# Changing a nanobody against a DUF4398 domain-containing protein

The target is a DUF4398 domain-containing protein from a Bdellovibrionales bacterium.

Target sequence: MVALGLWGCASSPPVAEYAIARTALESAREKEAARYASGYWHRAEEYYRKGEKAFQDSDFNGARGYFERARIFAEKAENSTRLKLFQTGEGIP

Starting nanobody, numbered sequentially along the chain: QVQLQESGGGLVQAGGSLRLSCAASGIKGVLAILAWYRQTPGKQRERIAIILINGLKNYVDSVKGRFTISRDDAKNTMYLQMNSLIPEDTAVYYCNLFQLYDGVSGDFWGRGTQVTVSS

Co-folded model of the target and the binder:
């Protein structure tokens, strides 16, 4: 008998992780991170798309991990962009 | 305050259709994930459909191909189109909202609407 499988709560949908990742990608996109930090941006997009696919496939634990990685790379993309614009004077009004 | 109100439930013959609505009020912004749950007597509440902000959807196997979740953000309303109904679909149906706004998260529920499918 496997009592652990009866919890069901281990497979709850990753709604918070999705919302946070989406916000992070939108913020990075608004700063033009696809232009100035393309490597980090494309990694963020890739993980976000993998999260969406996992969500559709009911792999909620996988989707959670992918959305967390998407958030991390979106934040790296935004930070890298902000530093580049500061160094060139383009991000300073 | 956030309030959710289901409507559209009722009695329907097997093979028939119903469309449930969930109207939300008291919401600031549109950062919302919406879901339908149902509960039959003696069983735990089951999530049957979920829709993300971008319209991406997930269904449990028992309703795939028969039920369609959708959203109208202009009206703050979610829908569940239920086709090819069977007696096993008889349950109280609840709408659910997860909202993340301004650093505050909330999980909100409607009062439920009864769907009864006769054979």
């Amino acid at each position: 008998m496997v009592a652990l499988g009866l919890w069901g709560c281990a497979s709850s949908p990753p709604v918070a992780e999705y919302a946070i990742a989406r916000t992070a990608l939108e913020s990075a996109r608004e700063k033009e991170a696809a232009r100035y930090a393309s490597g980090y941006w494309h990694r963020a997009e890739e993980y976000y798309r993998k999260g969406e696919k996992a969500f559709q496939d009911s792999d909620f634990n996988g989707a959670r991990g992918y959305f967390e990685r998407a958030r991390i790379f979106a934040e790296k993309a935004e930070n890298s962009t902000r530093l580049k614009l500061f160094q060139t004077g383009e991000g300073i009004p | 305050q956030v309030q959710l109100q289901e409507s559209g439930g009722g009695l329907v013959q097997a093979g028939g259709s119903l469309r449930l609505s969930c109207a939300a009020s008291g919401i600031k912004g549109v950062l919302a994930i919406l879901a339908w749950y149902r509960q039959t007597p003696g069983k735990q509440r089951e999530r049957i459909a979920i829709i993300l902000i971008n319209g991406l959807k997930n269904y449990v196997d028992s309703v795939k191909g028969r039920f369609t979740i959708s959203r109208d953000d202009a009206k703050n309303t979610m829908y569940l189109q239920m086709n090819s109904l069977i007696p096993e679909d008889t349950a109280v149906y609840y709408c659910n909202l997860f909202q993340l706004y301004d650093g505050v998260s909330g999980d909100f529920w409607g009062r439920g609407t009864q769907v009864t499918v006769s054979s």

All structures and binding outcomes here are computed from models of the complex, not measured.

## 1. Asn58Arg

The binder's Asn58, in CDR2, hydrogen-bonds to the target's Ser58 and Phe55 backbone, and rests against its Phe55 and Phe60 side chains. What does Asn58Arg do to the predicted strength of the complex?

It weakens it greatly, leaving no reliable binding pose. Arginine is probably too long to reproduce asparagine's close-range hydrogen bonds. The starting sequence remains the working design.

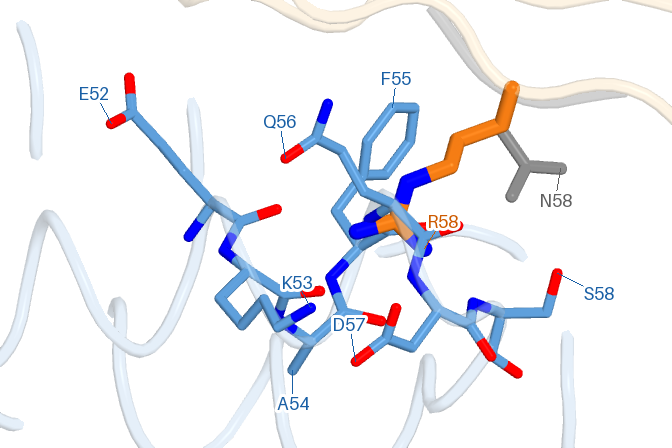
Asn58Arg laid onto the earlier pose near target Phe55, Gln56 and Ser58, with the old side chain gray, the new one orange and target residues blue. Here and below, any dashes link polar atoms that lie close in one sampled model; some don't hold up in repeat predictions, and the text doesn't count them.

## 2. Leu56Asn

The binder's Leu56, also in CDR2, lies against the target's Glu52, Phe55 and Gln56. Is a gain, a loss or no change predicted from Leu56Asn?

A large loss, and the model cannot place the binder with confidence. Even polar residues such as glutamate and glutamine have hydrocarbon stems, which an amide likely covers less well than leucine. Leu56 stays.

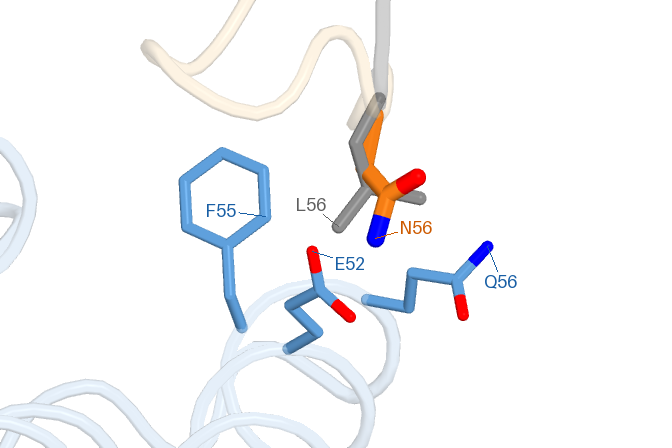
Leu56Asn laid onto the earlier pose beside target Glu52, Phe55 and Gln56.

## 3. Phe98Leu

In CDR3, the binder's Phe98 covers the target's Val15 and Ala16. Does Phe98Leu make this a better binder in the model?

No, it is about the same. Leucine gives up Ala16 but still reaches Val15, suggesting that this small nonpolar patch does not require an aromatic ring. The working design keeps Phe98.

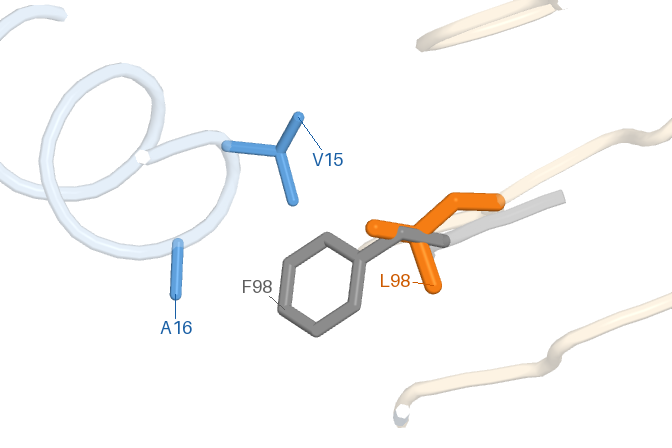
Phe98Leu with target Val15 and Ala16.

## 4. Asn58Thr

The binder's Asn58 sits against the target's Phe55 and Phe60, with hydrogen bonds to its Ser58 and Phe55 backbone. What does Asn58Thr do to the modelled strength of the complex?

It weakens it sharply, and no dependable pose emerges. Threonine is small and polar, but its hydroxyl probably cannot stand in for an amide that both donates and accepts hydrogen bonds at a longer reach. Asn58 stays.

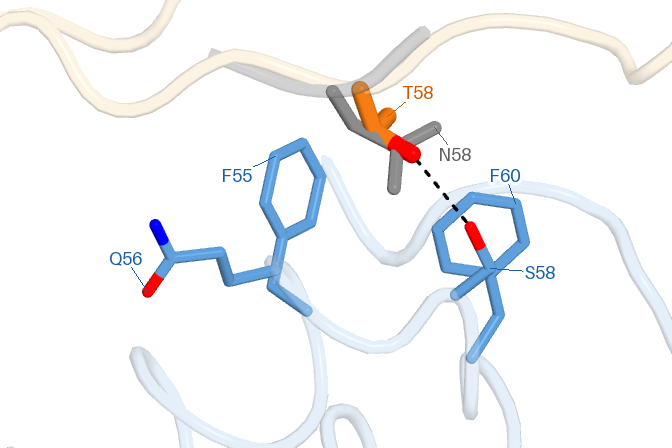
Asn58Thr with target Phe55, Gln56, Ser58 and Phe60.

## 5. Leu52Ile and Tyr59Ser

The binder's Leu52 touches the target's Tyr18 and Phe55, while its Tyr59 has no consistent contact with the target. Should we expect a gain, a loss or no change from Leu52Ile with Tyr59Ser?

A large predicted loss, with the binder's placement now uncertain. Isoleucine's earlier branch may fit the aromatic pair poorly, or Tyr59 may support the nanobody's own structure. The trial cannot separate these possibilities, and neither change is kept.

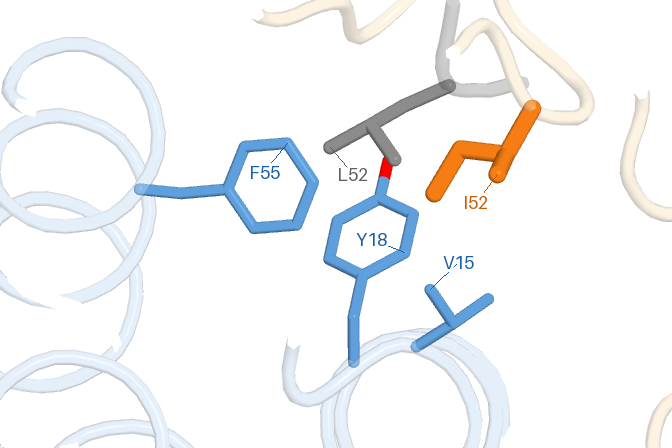
Leu52Ile with target Val15, Tyr18 and Phe55.

## 6. Ile53Val

The binder's Ile53, in CDR2, meets Tyr18 and Arg22 on a target helix. Does Ile53Val improve predicted binding?

Yes, it does. Valine keeps both neighbors, and its backbone now hydrogen-bonds to the target's Tyr18. The binder's Leu31 also comes into contact with the target's Arg22. Removing a methyl group may let the loops settle closer to the helix. Val53 joins the working design.

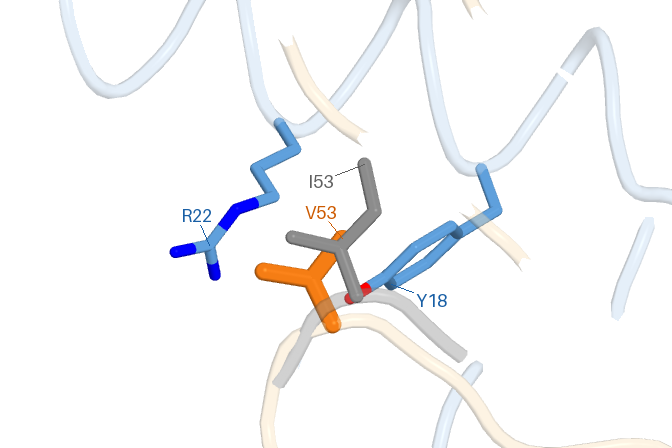
Ile53Val with target Tyr18 and Arg22.

## 7. Leu56Asp

In the working design, Leu56 leans on the target's Glu52 and Gln56. What does Leu56Asp do to the computed strength of the complex?

It weakens it severely, and the model finds no convincing pose. As with asparagine, the loss of nonpolar surface is a likely cause, and aspartate also brings a negative charge near the target's Glu52. Leu56 stays.

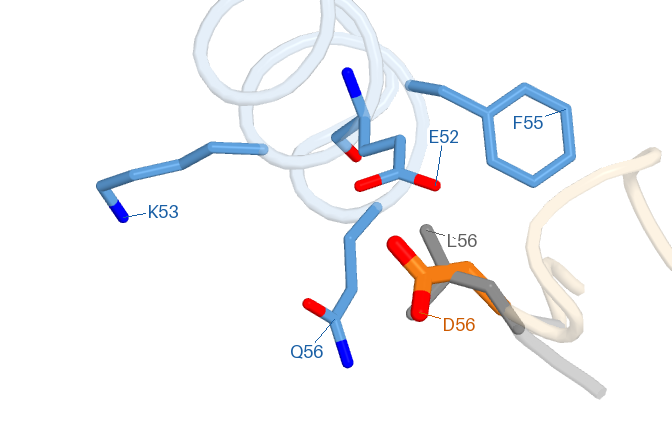
Leu56Asp laid onto the earlier pose beside target Glu52, Lys53, Phe55 and Gln56.

## 8. Ile50Phe

The binder's Ile50, in CDR2, nestles against the target's Pro13 and Phe55. Gain, loss or no change in predicted binding from Ile50Phe?

A large loss, with no trustworthy pose. Phenylalanine is still hydrophobic, so the likely problem is shape: its broad, rigid ring may not fit where isoleucine does. The change is dropped.

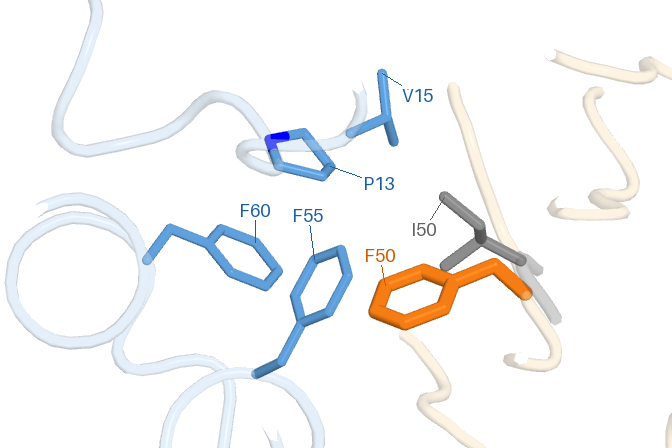
Ile50Phe with target Pro13, Val15, Phe55 and Phe60.

## 9. Ile33Tyr and Phe98Ser

The binder's Ile33, in CDR1, touches the target's Val15 and Tyr18, and its Phe98 covers the target's Val15 and Ala16. Do Ile33Tyr and Phe98Ser together make a better binder in the model?

No, a much worse one. Tyr33 retains only Val15, Ser98 makes no lasting contact, and the binder's Leu31 loses the target's Arg22. Serine may leave the nonpolar patch bare, and tyrosine may be too bulky, but neither can be blamed alone. Both are discarded.

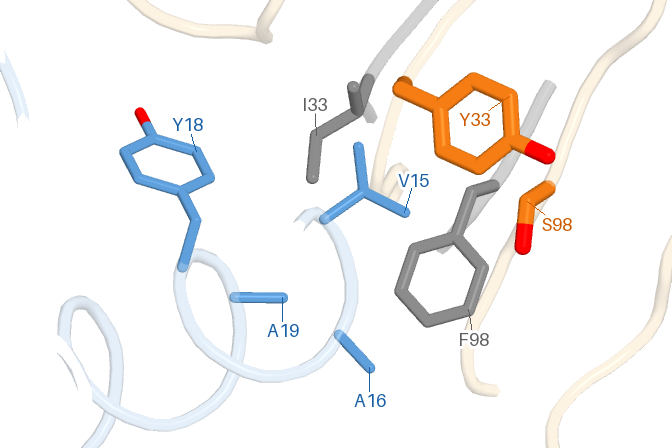
Ile33Tyr and Phe98Ser with target Val15, Ala16, Tyr18 and Ala19.

## 10. Leu31Ile

The binder's Leu31, in CDR1, reaches the target's Ala19 and Arg22. What does Leu31Ile do to the predicted strength of the complex?

Nothing notable. Yet the binder adopts a different pose, in which Ile31 has no stable contact with the target. The contacts do not explain the even outcome, and the altered pose makes it a poor guide to this position. The working design keeps Leu31.

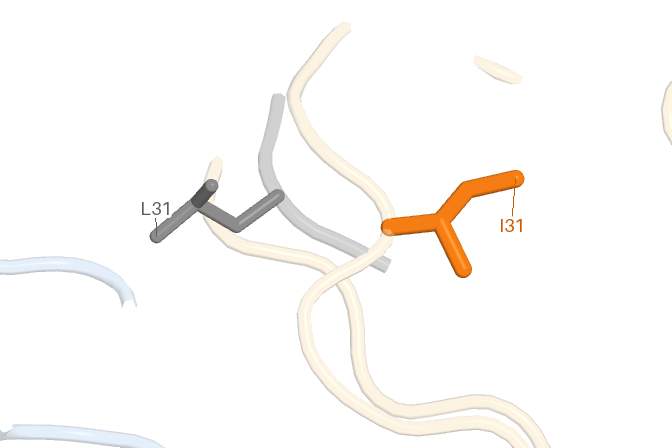
Leu31Ile, with the old binder laid onto the new pose and no target residue near enough to draw.

## 11. Leu52Met and Phe98Ile

The binder's Leu52 lies against the target's Tyr18 and Phe55, and its Phe98 against the target's Val15 and Ala16. Is a gain, a loss or no change computed for Leu52Met with Phe98Ile?

A loss. Met52 keeps both aromatic neighbors and adds Val15, and the binder's Asn54 gains a hydrogen bond to the target's Tyr18. However, Ile98 no longer holds the target, the binder's Ile33 loses Tyr18, and its Leu31 and Val53 both lose Arg22.

The weaker grip along this target helix seems to outweigh the additions, though either change could be responsible. Neither is kept.

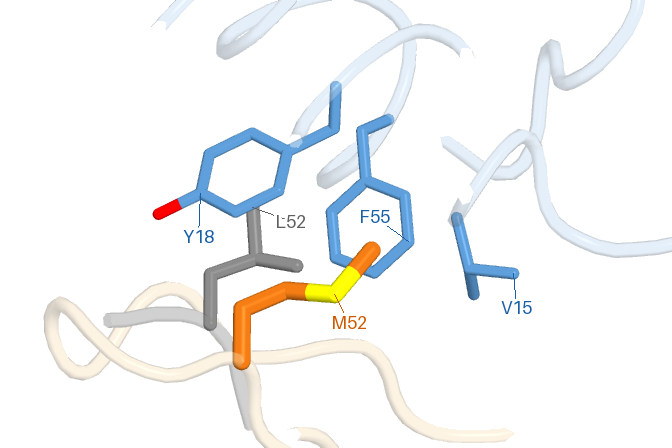
Leu52Met with target Val15, Tyr18 and Phe55.

## 12. Leu100Tyr

The binder's Leu100, in CDR3, touches the target's Ala19 and Ile20. Does Leu100Tyr make this a better binder in the prediction?

Yes, it does. Tyrosine holds on to both residues and extends to the target's Thr23, a turn farther along the helix. There appears to be room here for a ring that covers more surface. Tyr100 joins Val53 in the working design.

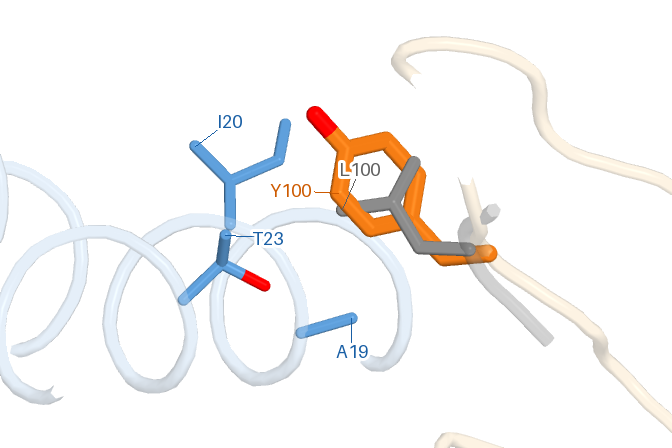
Leu100Tyr with target Ala19, Ile20 and Thr23.

## 13. Phe98Tyr

The ring of the binder's Phe98 rests on the target's Val15 and Ala16. What does Phe98Tyr do to the expected strength of the complex?

Nothing of note. Tyrosine touches the same residues, and its hydroxyl finds no hydrogen-bond partner on the target. As with leucine, preserving nonpolar cover over Val15 seems sufficient. Phe98 stays.

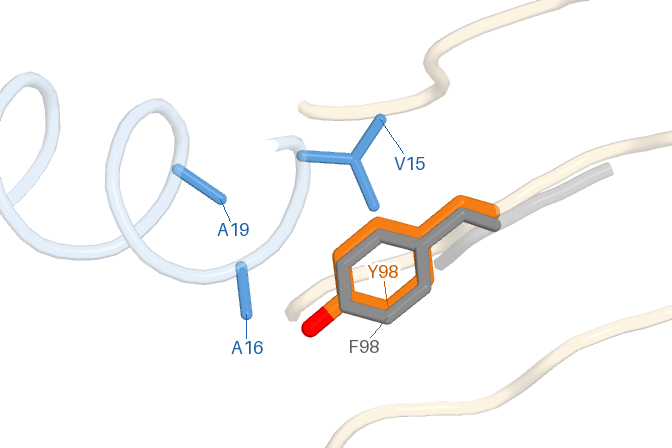
Phe98Tyr with target Val15, Ala16 and Ala19.

## 14. Leu31Val and Gln99Arg

The binder's Leu31 now touches the target's Arg22, while Gln99, in CDR3, makes no regular contact with the target. Gain, loss or no change in modelled binding from Leu31Val with Gln99Arg?

A gain. Val31 rests on the target's Ala19 instead of Arg22, and Arg99, like the glutamine before it, forms no persistent contact. The shorter valine may fit the helix more snugly, or arginine may act indirectly on the loop's shape. The credit belongs to the pair, and both enter the working design.

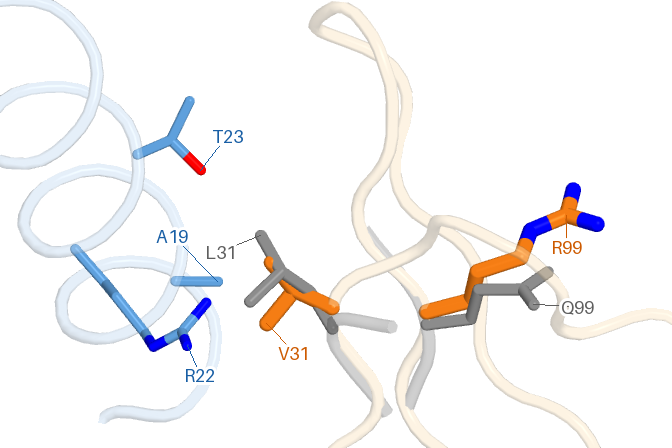
Leu31Val and Gln99Arg with target Ala19, Arg22 and Thr23.

## 15. Ile50Arg

The binder's Ile50 still sits against the target's Pro13 and Phe55. Does Ile50Arg yield a better predicted binder?

No, a far worse one, which the model cannot position reliably. Arginine puts a long, charged side chain against nonpolar rings. Together with the phenylalanine result, this suggests a tight site suited to a compact hydrophobic residue. Ile50 stays.

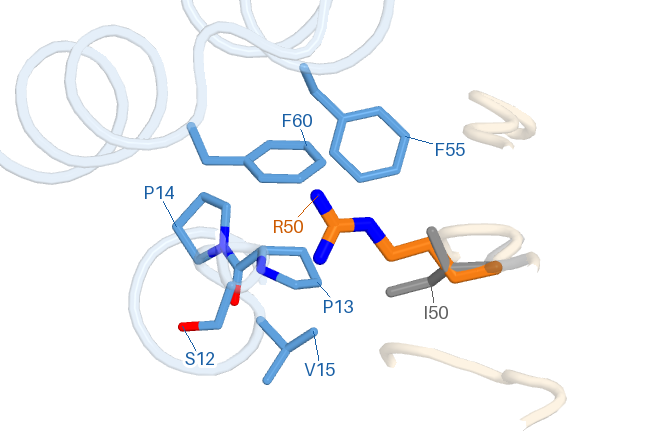
Ile50Arg laid onto the earlier pose near target Pro13, Val15, Phe55 and Phe60.

## 16. Leu56Val

The binder's Leu56 spans the target's Glu52, Phe55 and Gln56. What does Leu56Val do to the predicted strength of the complex?

It makes little difference. Valine reaches only Glu52, while the binder's Asn58 gains a hydrogen bond to the backbone of the target's Gln56, which may compensate. Set beside asparagine and aspartate, valine suggests that nonpolar character matters more here than length. The working design keeps Leu56.

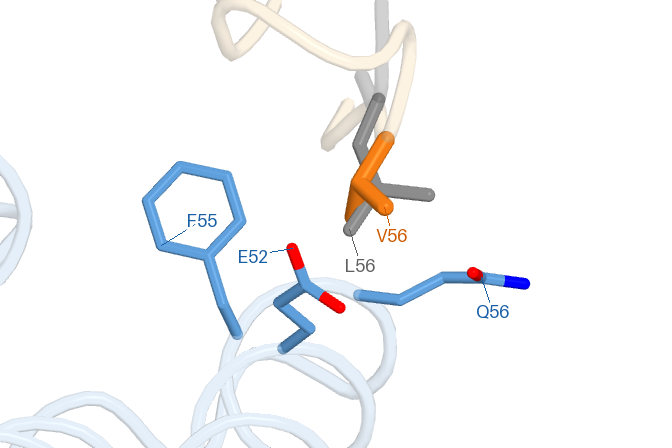
Leu56Val with target Glu52, Phe55 and Gln56.

## 17. Asn58Asp

The binder's Asn58 still hydrogen-bonds to the target's Ser58 and Phe55 backbone, alongside its Phe55 and Phe60 rings. Is a gain, a loss or no change predicted from Asn58Asp?

A large loss, and no credible pose remains. Aspartate has nearly the same shape but is charged and lacks the amide's hydrogen-bond donor. It probably cannot satisfy a backbone carbonyl and is costly to bury beside aromatic rings. Asn58 stays.

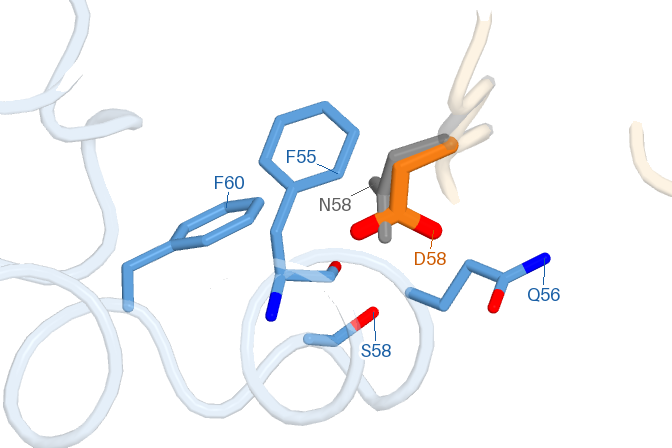
Asn58Asp laid onto the earlier pose beside target Phe55, Gln56, Ser58 and Phe60.

## What does this target want from a binder?

The best design overall carries Leu31Val, Ile53Val, Gln99Arg and Leu100Tyr. It is predicted to bind far better than the starting nanobody, with a confidently modelled interface.

Final sequence: QVQLQESGGGLVQAGGSLRLSCAASGIKGVVAILAWYRQTPGKQRERIAIILVNGLKNYVDSVKGRFTISRDDAKNTMYLQMNSLIPEDTAVYYCNLFRYYDGVSGDFWGRGTQVTVSS

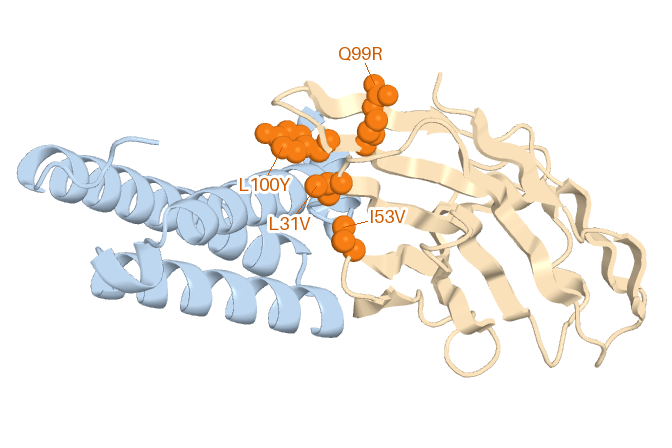
The whole final complex, with the target pale blue, the binder pale orange and side chains that differ from the start as orange spheres.

The predictions favor close nonpolar packing around the target's Pro13, Tyr18 and Phe55, supported by precise hydrogen bonds. The binder's CDR2 appears especially demanding. Position 58 favors asparagine over arginine, threonine and aspartate. Position 50 favors compact isoleucine, and position 56 accepts leucine or valine. The binder's Leu52 and Ile33 cover the target's Tyr18 but were replaced only in paired changes, so their individual requirements are uncertain. Its Asn54, hydrogen-bonded to the target's Glu52, and its framework Arg47, against the target's Pro13, are untested.

The predicted gains lie along the target helix running from Val15 to Thr23. There the models favor a small valine at binder position 53, a broad tyrosine at 100, and Val31 together with Arg99. Binder position 98 covers the target's Val15 about equally well with phenylalanine, tyrosine or leucine.

The predictions argue against bulk or charge at binder position 50, short polar or acidic side chains at 56, replacing the amide at 58, and combinations that loosen the hold on the target's Val15, Tyr18 and Arg22.